User: The target is a G domain-containing protein from Bacteroides.

Target sequence: MKQTRIICLKGRHNCGKTTTLNYLIDLLEVRINGGTMPTPHKGDRRKVFIYKGLIIGISTYGDTENILTQNCKFFEDNACDIAFSACLTRGKTCAVLDHFAANNPGSTVTSVKKIIETNANMRSQKNLNQATDLLNMI

Starting nanobody, numbered sequentially along the chain: DVQLVESGGGVVQPGGSLRLSCVASGYTSSIVVYGWYRQAPGKEREKVAHIYSDGRIYYADSAKGRFTISRDESKNTVYLQMNSLRPEDTAAYYCRALSERTQKWYWGQGTLVTVSS

Predicted complex (target, then binder):
């Protein structure tokens, strides 16, 4: 039976979930391949990495049940050991992840609340700091 | 940098058995997971099973209880033992491997399985 650690970055629309998870993707890219942090990615994407012998899937999408269903298919198709997804504080998007874990006994869902920074000058650094915290959960 | 060659497909009657083989060559030491996938005519490719380098095994619901994935490390070969075959198992079966070194999936060319009375 597959055991997947699902880590959900949970927050309301436009609170920096996509930016934070894009930083996580970039941090992993640098850790695996070297180099320097790239210019921040614009928009949503899905990526998979092999890191510390584990298959790590990341989807920055999180706004609809259909998108979360697509995230779960992406994680399953890539045999992920650890899966990072976004989801909304309200509505049924997090329930999609719970259903996926229930169909895969031994799997877990951990919700991480998005840290929201009201000072615009600090927002990028706070998102990067939270991405680093997510990286350290691997 | 990894090549995969499947074999063992053929025509069998419902209830029959087949064993598929997938021989890996090239830079195989970096492979972290092998998989079997299948594609029936007019349908999308779907997962059948995964086997990890550490021995973990996962099956799709359609394969559970009937199919067994296994690996012979000394031969760089992955097997899919298919029992109690049904007409809906008719498909091209593909081997797949994920390389840590290249961070990419590699696919074989496929082997055809036909289950018909």
């Amino acid at each position: 039976m597959k055991q997947t650690r699902i880590i959900c970055l949970k927050g309301r629309h436009n609170c920096g979930k996509t930016t934070t998870l894009n930083y996580l993707i970039d941090l992993l890219e640098v850790r695996i391949n070297g180099g320097t942090m790239p210019t921040p990615h614009k928009g949503d994407r899905r990526k998979v990495f092999i890191y510390k012998g584990l298959i790590i899937g990341i989807s920055t999408y999180g706004d609809t049940e259909n998108i979360l269903t697509q995230n779960c298919k992406f994680f399953e198709d890539n045999a992920c050991d650890i899966a990072f997804s976004a989801c909304l504080t309200r509505g049924k998007t997090c329930a999609v992840l719970d259903h996926f874990a229930a169909n895969n006994p031994g799997s877990t869902v951990t919700s991480v609340k998005k840290i929201i920074e009201t000072n615009a000058n600090m927002r990028s650094q706070k998102n990067l700091n939270q991405a680093t915290d997510l990286l350290n959960m691997i | 940098d990894v090549q995969l060659v499947e074999s063992g497909g053929g025509v069998v009657q419902p209830g029959g058995s087949l064993r598929l083989s997938c021989v890996a060559s090239g830079y195989t030491s970096s492979i972290v997971v092998y998989g079997w996938y299948r594609q029936a005519p007019g349908k999308e490719r779907e997962k059948v099973a995964h086997i990890y380098s550490d021995g973990r095994i996962y099956y799709a619901d359609s394969a559970k209880g009937r199919f067994t994935i296994s690996r012979d490390e000394s031969k760089n070969t992955v097997y899919l033992q298919m029992n109690s075959l049904r007409p809906e198992d008719t498909a091209a079966y593909y081997c797949r491997a994920l390389s840590e070194r290249t961070q990419k999936w590699y696919w074989g060319q496929g082997t055809l399985v036909t289950v018909s009375s």

Model: All the structures and binding outcomes here come from prediction, and none has been measured.

User: Consider R to P at position 96 with L to W at position 98, both in the binder's CDR3. Does the pair raise, lower or preserve binding?

Model: It is predicted to lower it. Neither the starting design nor this mutant settles reliably on the target, so contacts cannot explain the loss, and neither mutation can be blamed alone.

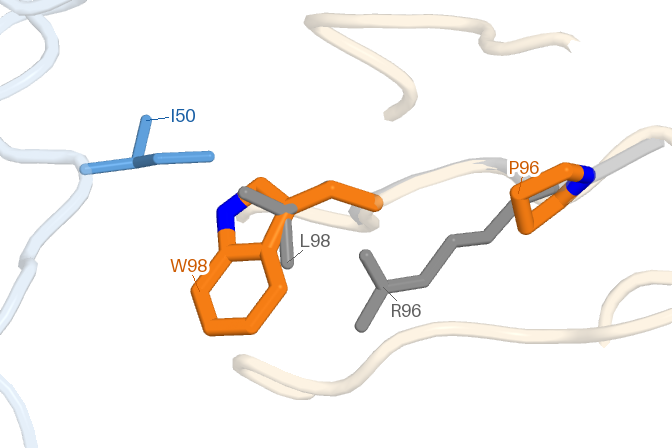
R to P at position 96 and L to W at position 98 near target I50, with the old binder laid onto the new pose (old side chains gray, new ones orange, target residues blue). In every panel, a dashed line is a polar contact in that particular model; only those that persist from model to model count as bonds in the text.

User: What is the net effect of V to Q at position 32, in CDR1, with S to G at position 99, in CDR3?

Model: A net loss in predicted binding. The pair adds polarity to one loop and flexibility to another, but without a trustworthy pose the cause stays open.

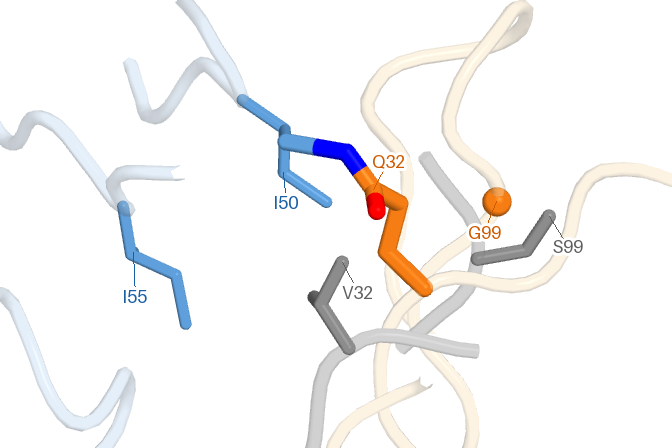
V to Q at position 32 and S to G at position 99, with target I50 and I55.

User: What's the likely effect of W to F at position 105, in CDR3?

Model: A loss in binding is expected. Phenylalanine is smaller and lacks tryptophan's hydrogen-bond donor, though neither has dependable contacts to compare.

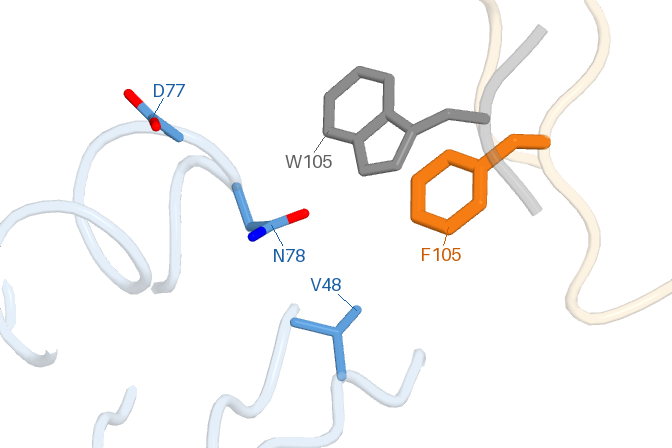
W to F at position 105, with target V48, D77 and N78.

User: Is there any binding benefit from Y to I at position 52, in CDR2?

Model: None, it's a predicted liability. A branched hydrocarbon replaces the aromatic ring, and the binder's placement remains uncertain.

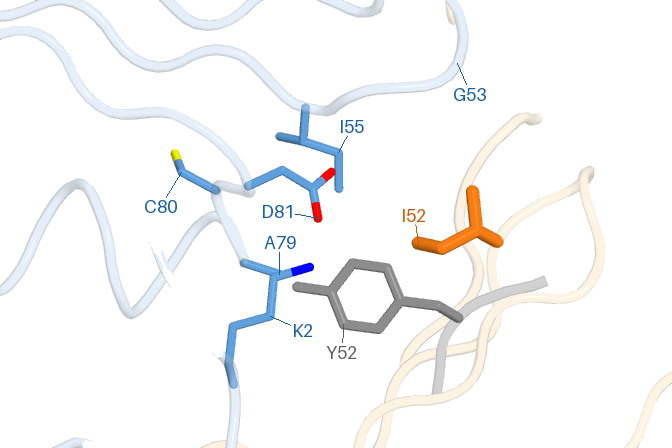
Y to I at position 52, with target I55, A79 and D81.

User: In what direction, if any, would E to F at position 100, in CDR3, move binding?

Model: Downward, by prediction. It trades a negative charge for a hydrophobic ring, with no reliable interface to show why that hurts.

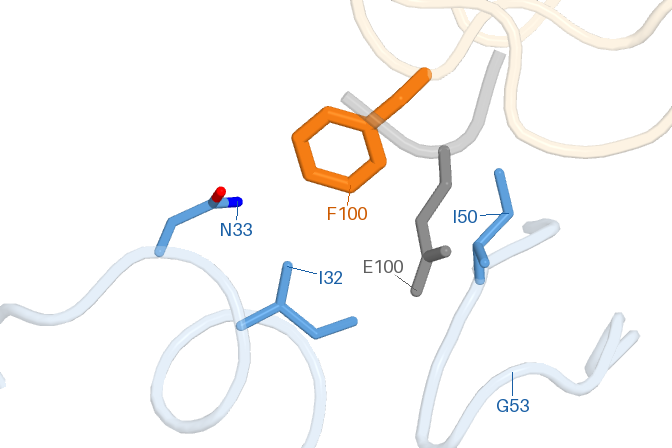
E to F at position 100, with target I32, I50 and G53.

User: How would Y to H at position 52 change the interaction?

Model: It is expected to weaken it. The smaller, more polar ring also leaves the docking unresolved.

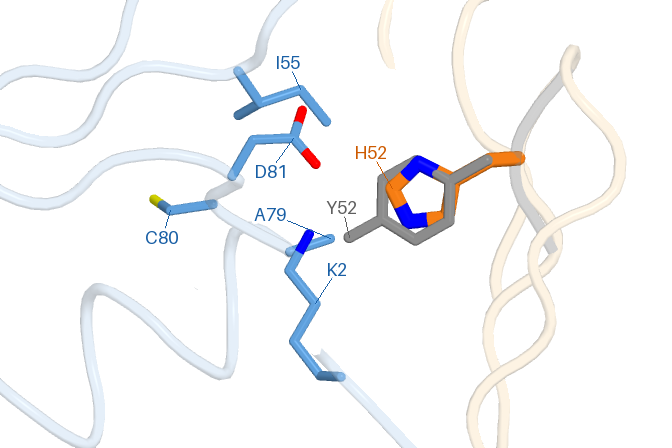
Y to H at position 52, with target I55, A79 and D81.

User: Consider V to I at position 33, in CDR1. Does it raise, lower or preserve binding?

Model: It lowers modelled binding. Isoleucine adds just one carbon, and the poses are too uncertain to say whether that causes crowding.

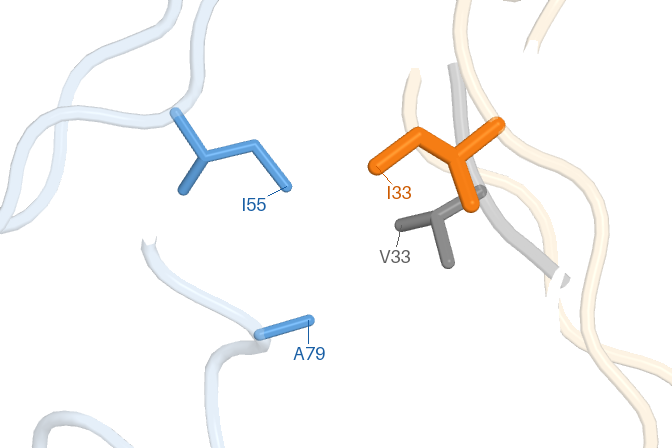
V to I at position 33, with target I55 and A79.

User: What is the net effect of Y to L at position 52?

Model: A computed net loss. Like isoleucine, leucine offers only a nonpolar surface and yields no convincing complex.

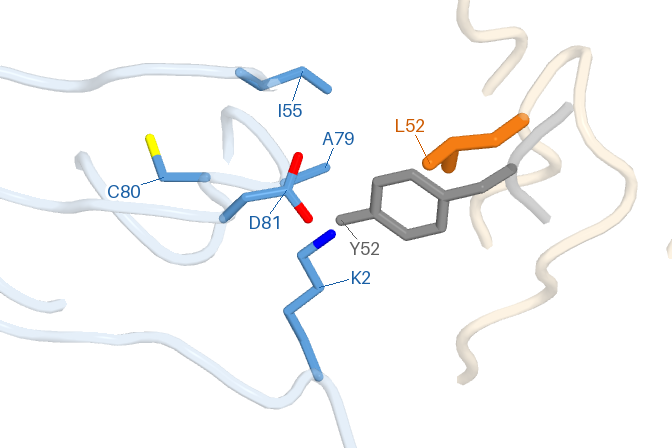
Y to L at position 52, with target I55, A79 and D81.

User: What's the likely effect of V to L at position 32?

Model: A predicted loss in binding. The side chain grows while staying hydrophobic, but there are no firm contacts to account for the drop.

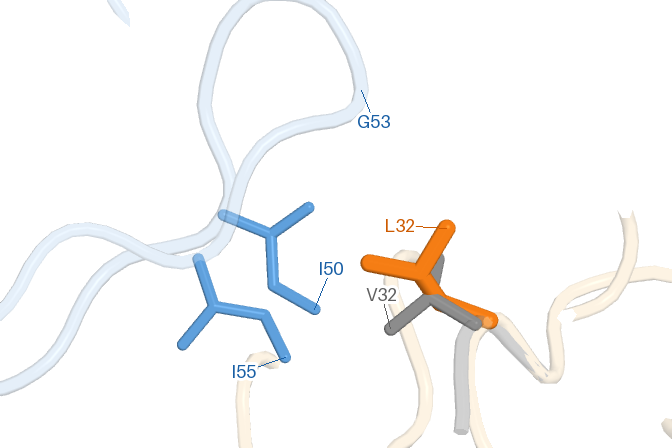
V to L at position 32, with target I50, G53 and I55.

User: Any binding benefit from W to Y at position 105?

Model: No, the prediction counts it as a liability. Tyrosine keeps a ring and a hydrogen-bond donor, yet the binder still has no settled position. The starting sequence remains the best design so far.

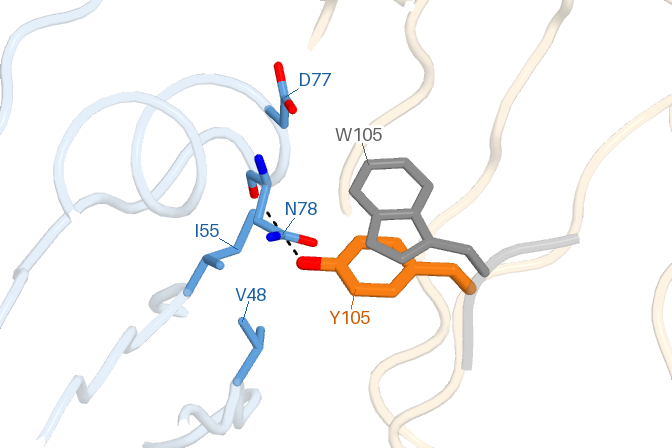
W to Y at position 105, with target V48, D77 and N78.

User: In what direction would Y to K at position 52 move binding?

Model: Sharply upward, in the prediction. The binder now takes a well-defined pose. Its K52 forms a salt bridge with target D81, lies against target A79 and hydrogen-bonds to that residue's backbone.

Lysine's long chain can rest on a small nonpolar residue while its charged tip reaches an acid. Tyrosine, isoleucine, histidine and leucine lack that combination of reach and full positive charge, which plausibly explains the difference. This becomes the best design so far.

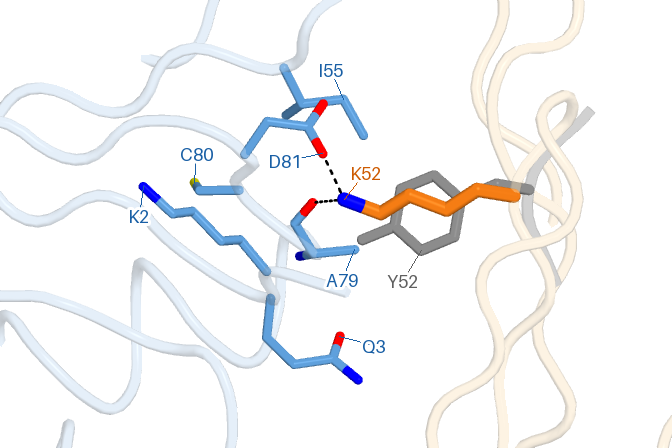
Y to K at position 52, with target A79, C80 and D81.

User: With that lysine in place, how would W to S at position 105 change the interaction?

Model: It is predicted to strengthen it. The binder's W105 sits against target N78 and hydrogen-bonds to it, whereas serine makes no lasting contact with the target. Meanwhile, binder R96 gains a hydrogen bond to N78.

Removing the bulky ring may give the arginine access, so a lost contact need not mean a worse design. S105 joins K52 in the best design so far.

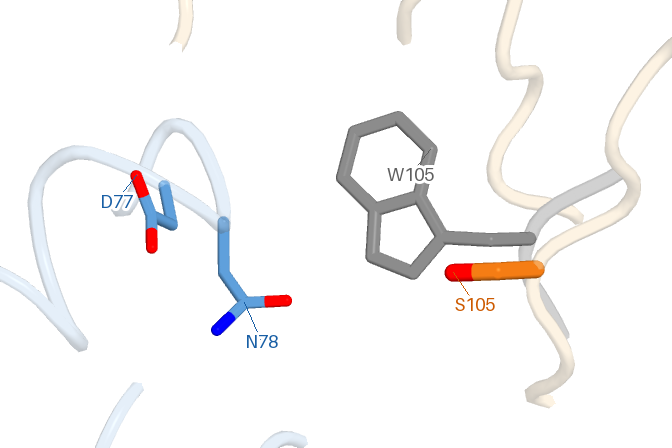
W to S at position 105, with target D77 and N78.

User: Consider K to G at position 52 with Y to L at position 58, both in CDR2. Do they raise, lower or preserve binding?

Model: They lower predicted binding greatly, and the defined pose disappears. Glycine has no side chain to reach target D81 or A79. Binder Y58 rests against target E76 and hydrogen-bonds to it, a bond that leucine's side chain cannot make. Either loss could matter, and this mutant does not separate them. Both mutations are dropped.

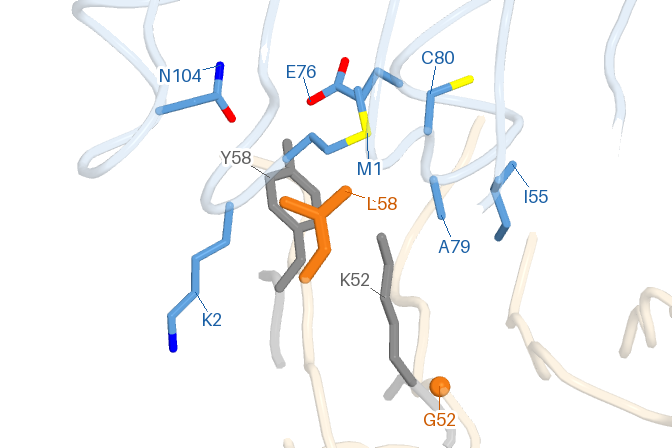
K to G at position 52 and Y to L at position 58, with target E76, A79 and C80.

User: What is the net effect on binding of L to H at position 98 in the best design so far?

Model: A large predicted loss. Binder L98 nestles against target I50 and I55, two hydrophobic strand residues, and with histidine the binder can no longer be placed reliably. A rigid, polar ring probably suits that greasy patch poorly, so the mutation is not kept.

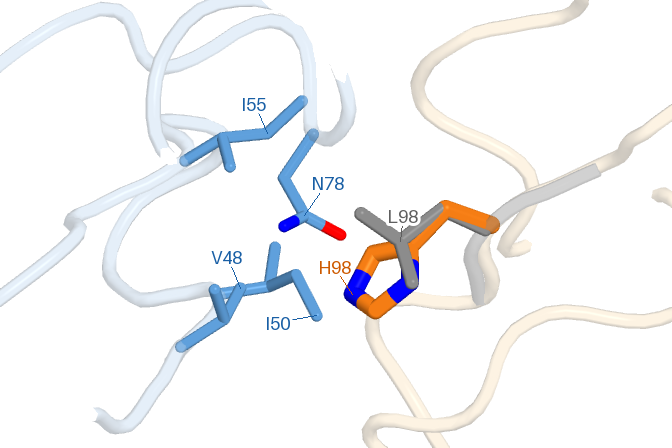
L to H at position 98, with the mutant laid onto the earlier design's pose beside target I50 and I55.

User: What's the likely effect of L to A at position 98 with S to Y at position 105?

Model: A gain in binding is expected. Alanine only grazes target I50 and I55, where leucine makes fuller contact. Tyrosine, unlike the serine it replaces, lies against target V48 and N78 and hydrogen-bonds to the N78 backbone. Binder E100 also gains contact with target Y51.

The smaller residue at 98 may make room for the ring at 105, but neither mutation can take the credit alone. Tyrosine at 105 loses to tryptophan in the starting design, so its value may depend on the residues around it. Both mutations enter the best design so far.

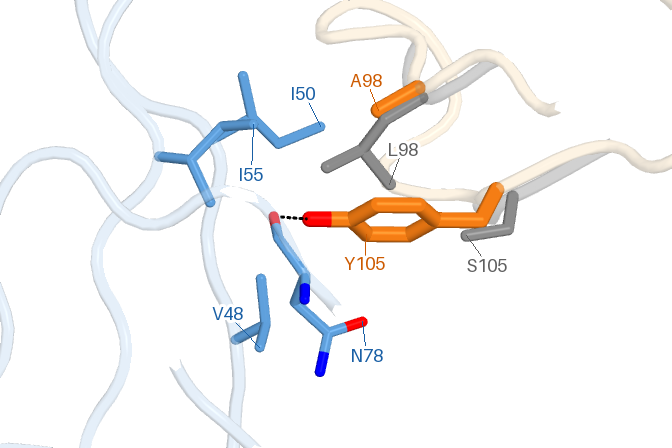
L to A at position 98 and S to Y at position 105, with target V48, I50, I55 and N78.

User: Any binding benefit from K to Y at position 52, restoring the original residue?

Model: None, it's a severe liability in the prediction. Tyrosine touches target K2 and D81 and hydrogen-bonds to D81, but the lysine's salt bridge and its hold on target A79 are gone.

The damage spreads. Binder V32 loses target I55, binder V33 loses target A79, and framework Y37 loses its hydrogen bond to the target's D77 backbone. This suggests that lysine helps seat the whole binding face, which a neutral hydrogen bond to D81 does not achieve. The lysine stays.

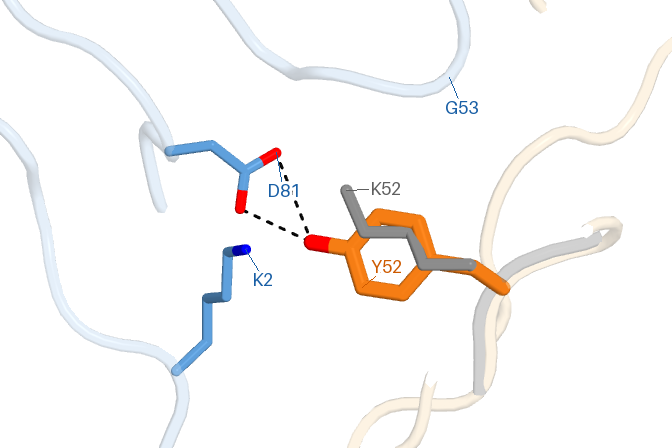
K to Y at position 52, with the old binder laid onto the new pose beside target K2, G53 and D81.

User: Which design is best overall?

Model: The one that differs from the start by Y to K at position 52, L to A at position 98 and W to Y at position 105. Its modelled interface is confident, and it is predicted to bind far better than the starting design.

Final sequence: DVQLVESGGGVVQPGGSLRLSCVASGYTSSIVVYGWYRQAPGKEREKVAHIKSDGRIYYADSAKGRFTISRDESKNTVYLQMNSLRPEDTAAYYCRAASERTQKYYWGQGTLVTVSS

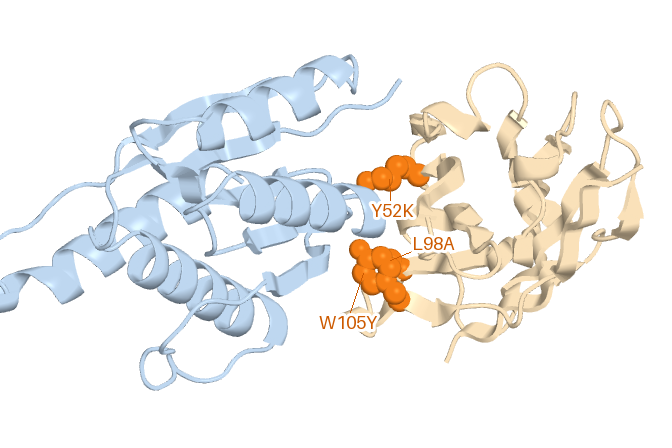
The whole final complex, with the target pale blue, the binder pale orange and the side chains that differ from the start as orange spheres.

User: What does this target want from a binder?

Model: Above all, the predictions favor a long, positively charged side chain at binder position 52, reaching target D81 and the A79 backbone. Binder R56 adds a second salt bridge to D81.

The neighboring helix end takes hydrogen-bond donors. Binder Y58 bonds to target E76, and framework K47 to its backbone. Binder Y37 and R96 bond to the target's D77 backbone, while R96 and Y105 engage target N78.

The target's hydrophobic strands are met by compact nonpolar residues, with binder V32 on target I50 and I55, and binder V33 on target I55 and A79. Tyrosine at binder position 105 covers target V48 and is favored together with alanine at 98. Alongside, polar CDR3 residues grip exposed backbone: binder E100 at target K52 and G53, and binder Q103 at target I50.

The predictions argue most strongly against giving up the lysine at binder position 52 or putting histidine at 98. Larger side chains at 32 or 33 and phenylalanine at 100 also fare worse, though that evidence comes only from designs with no dependable pose.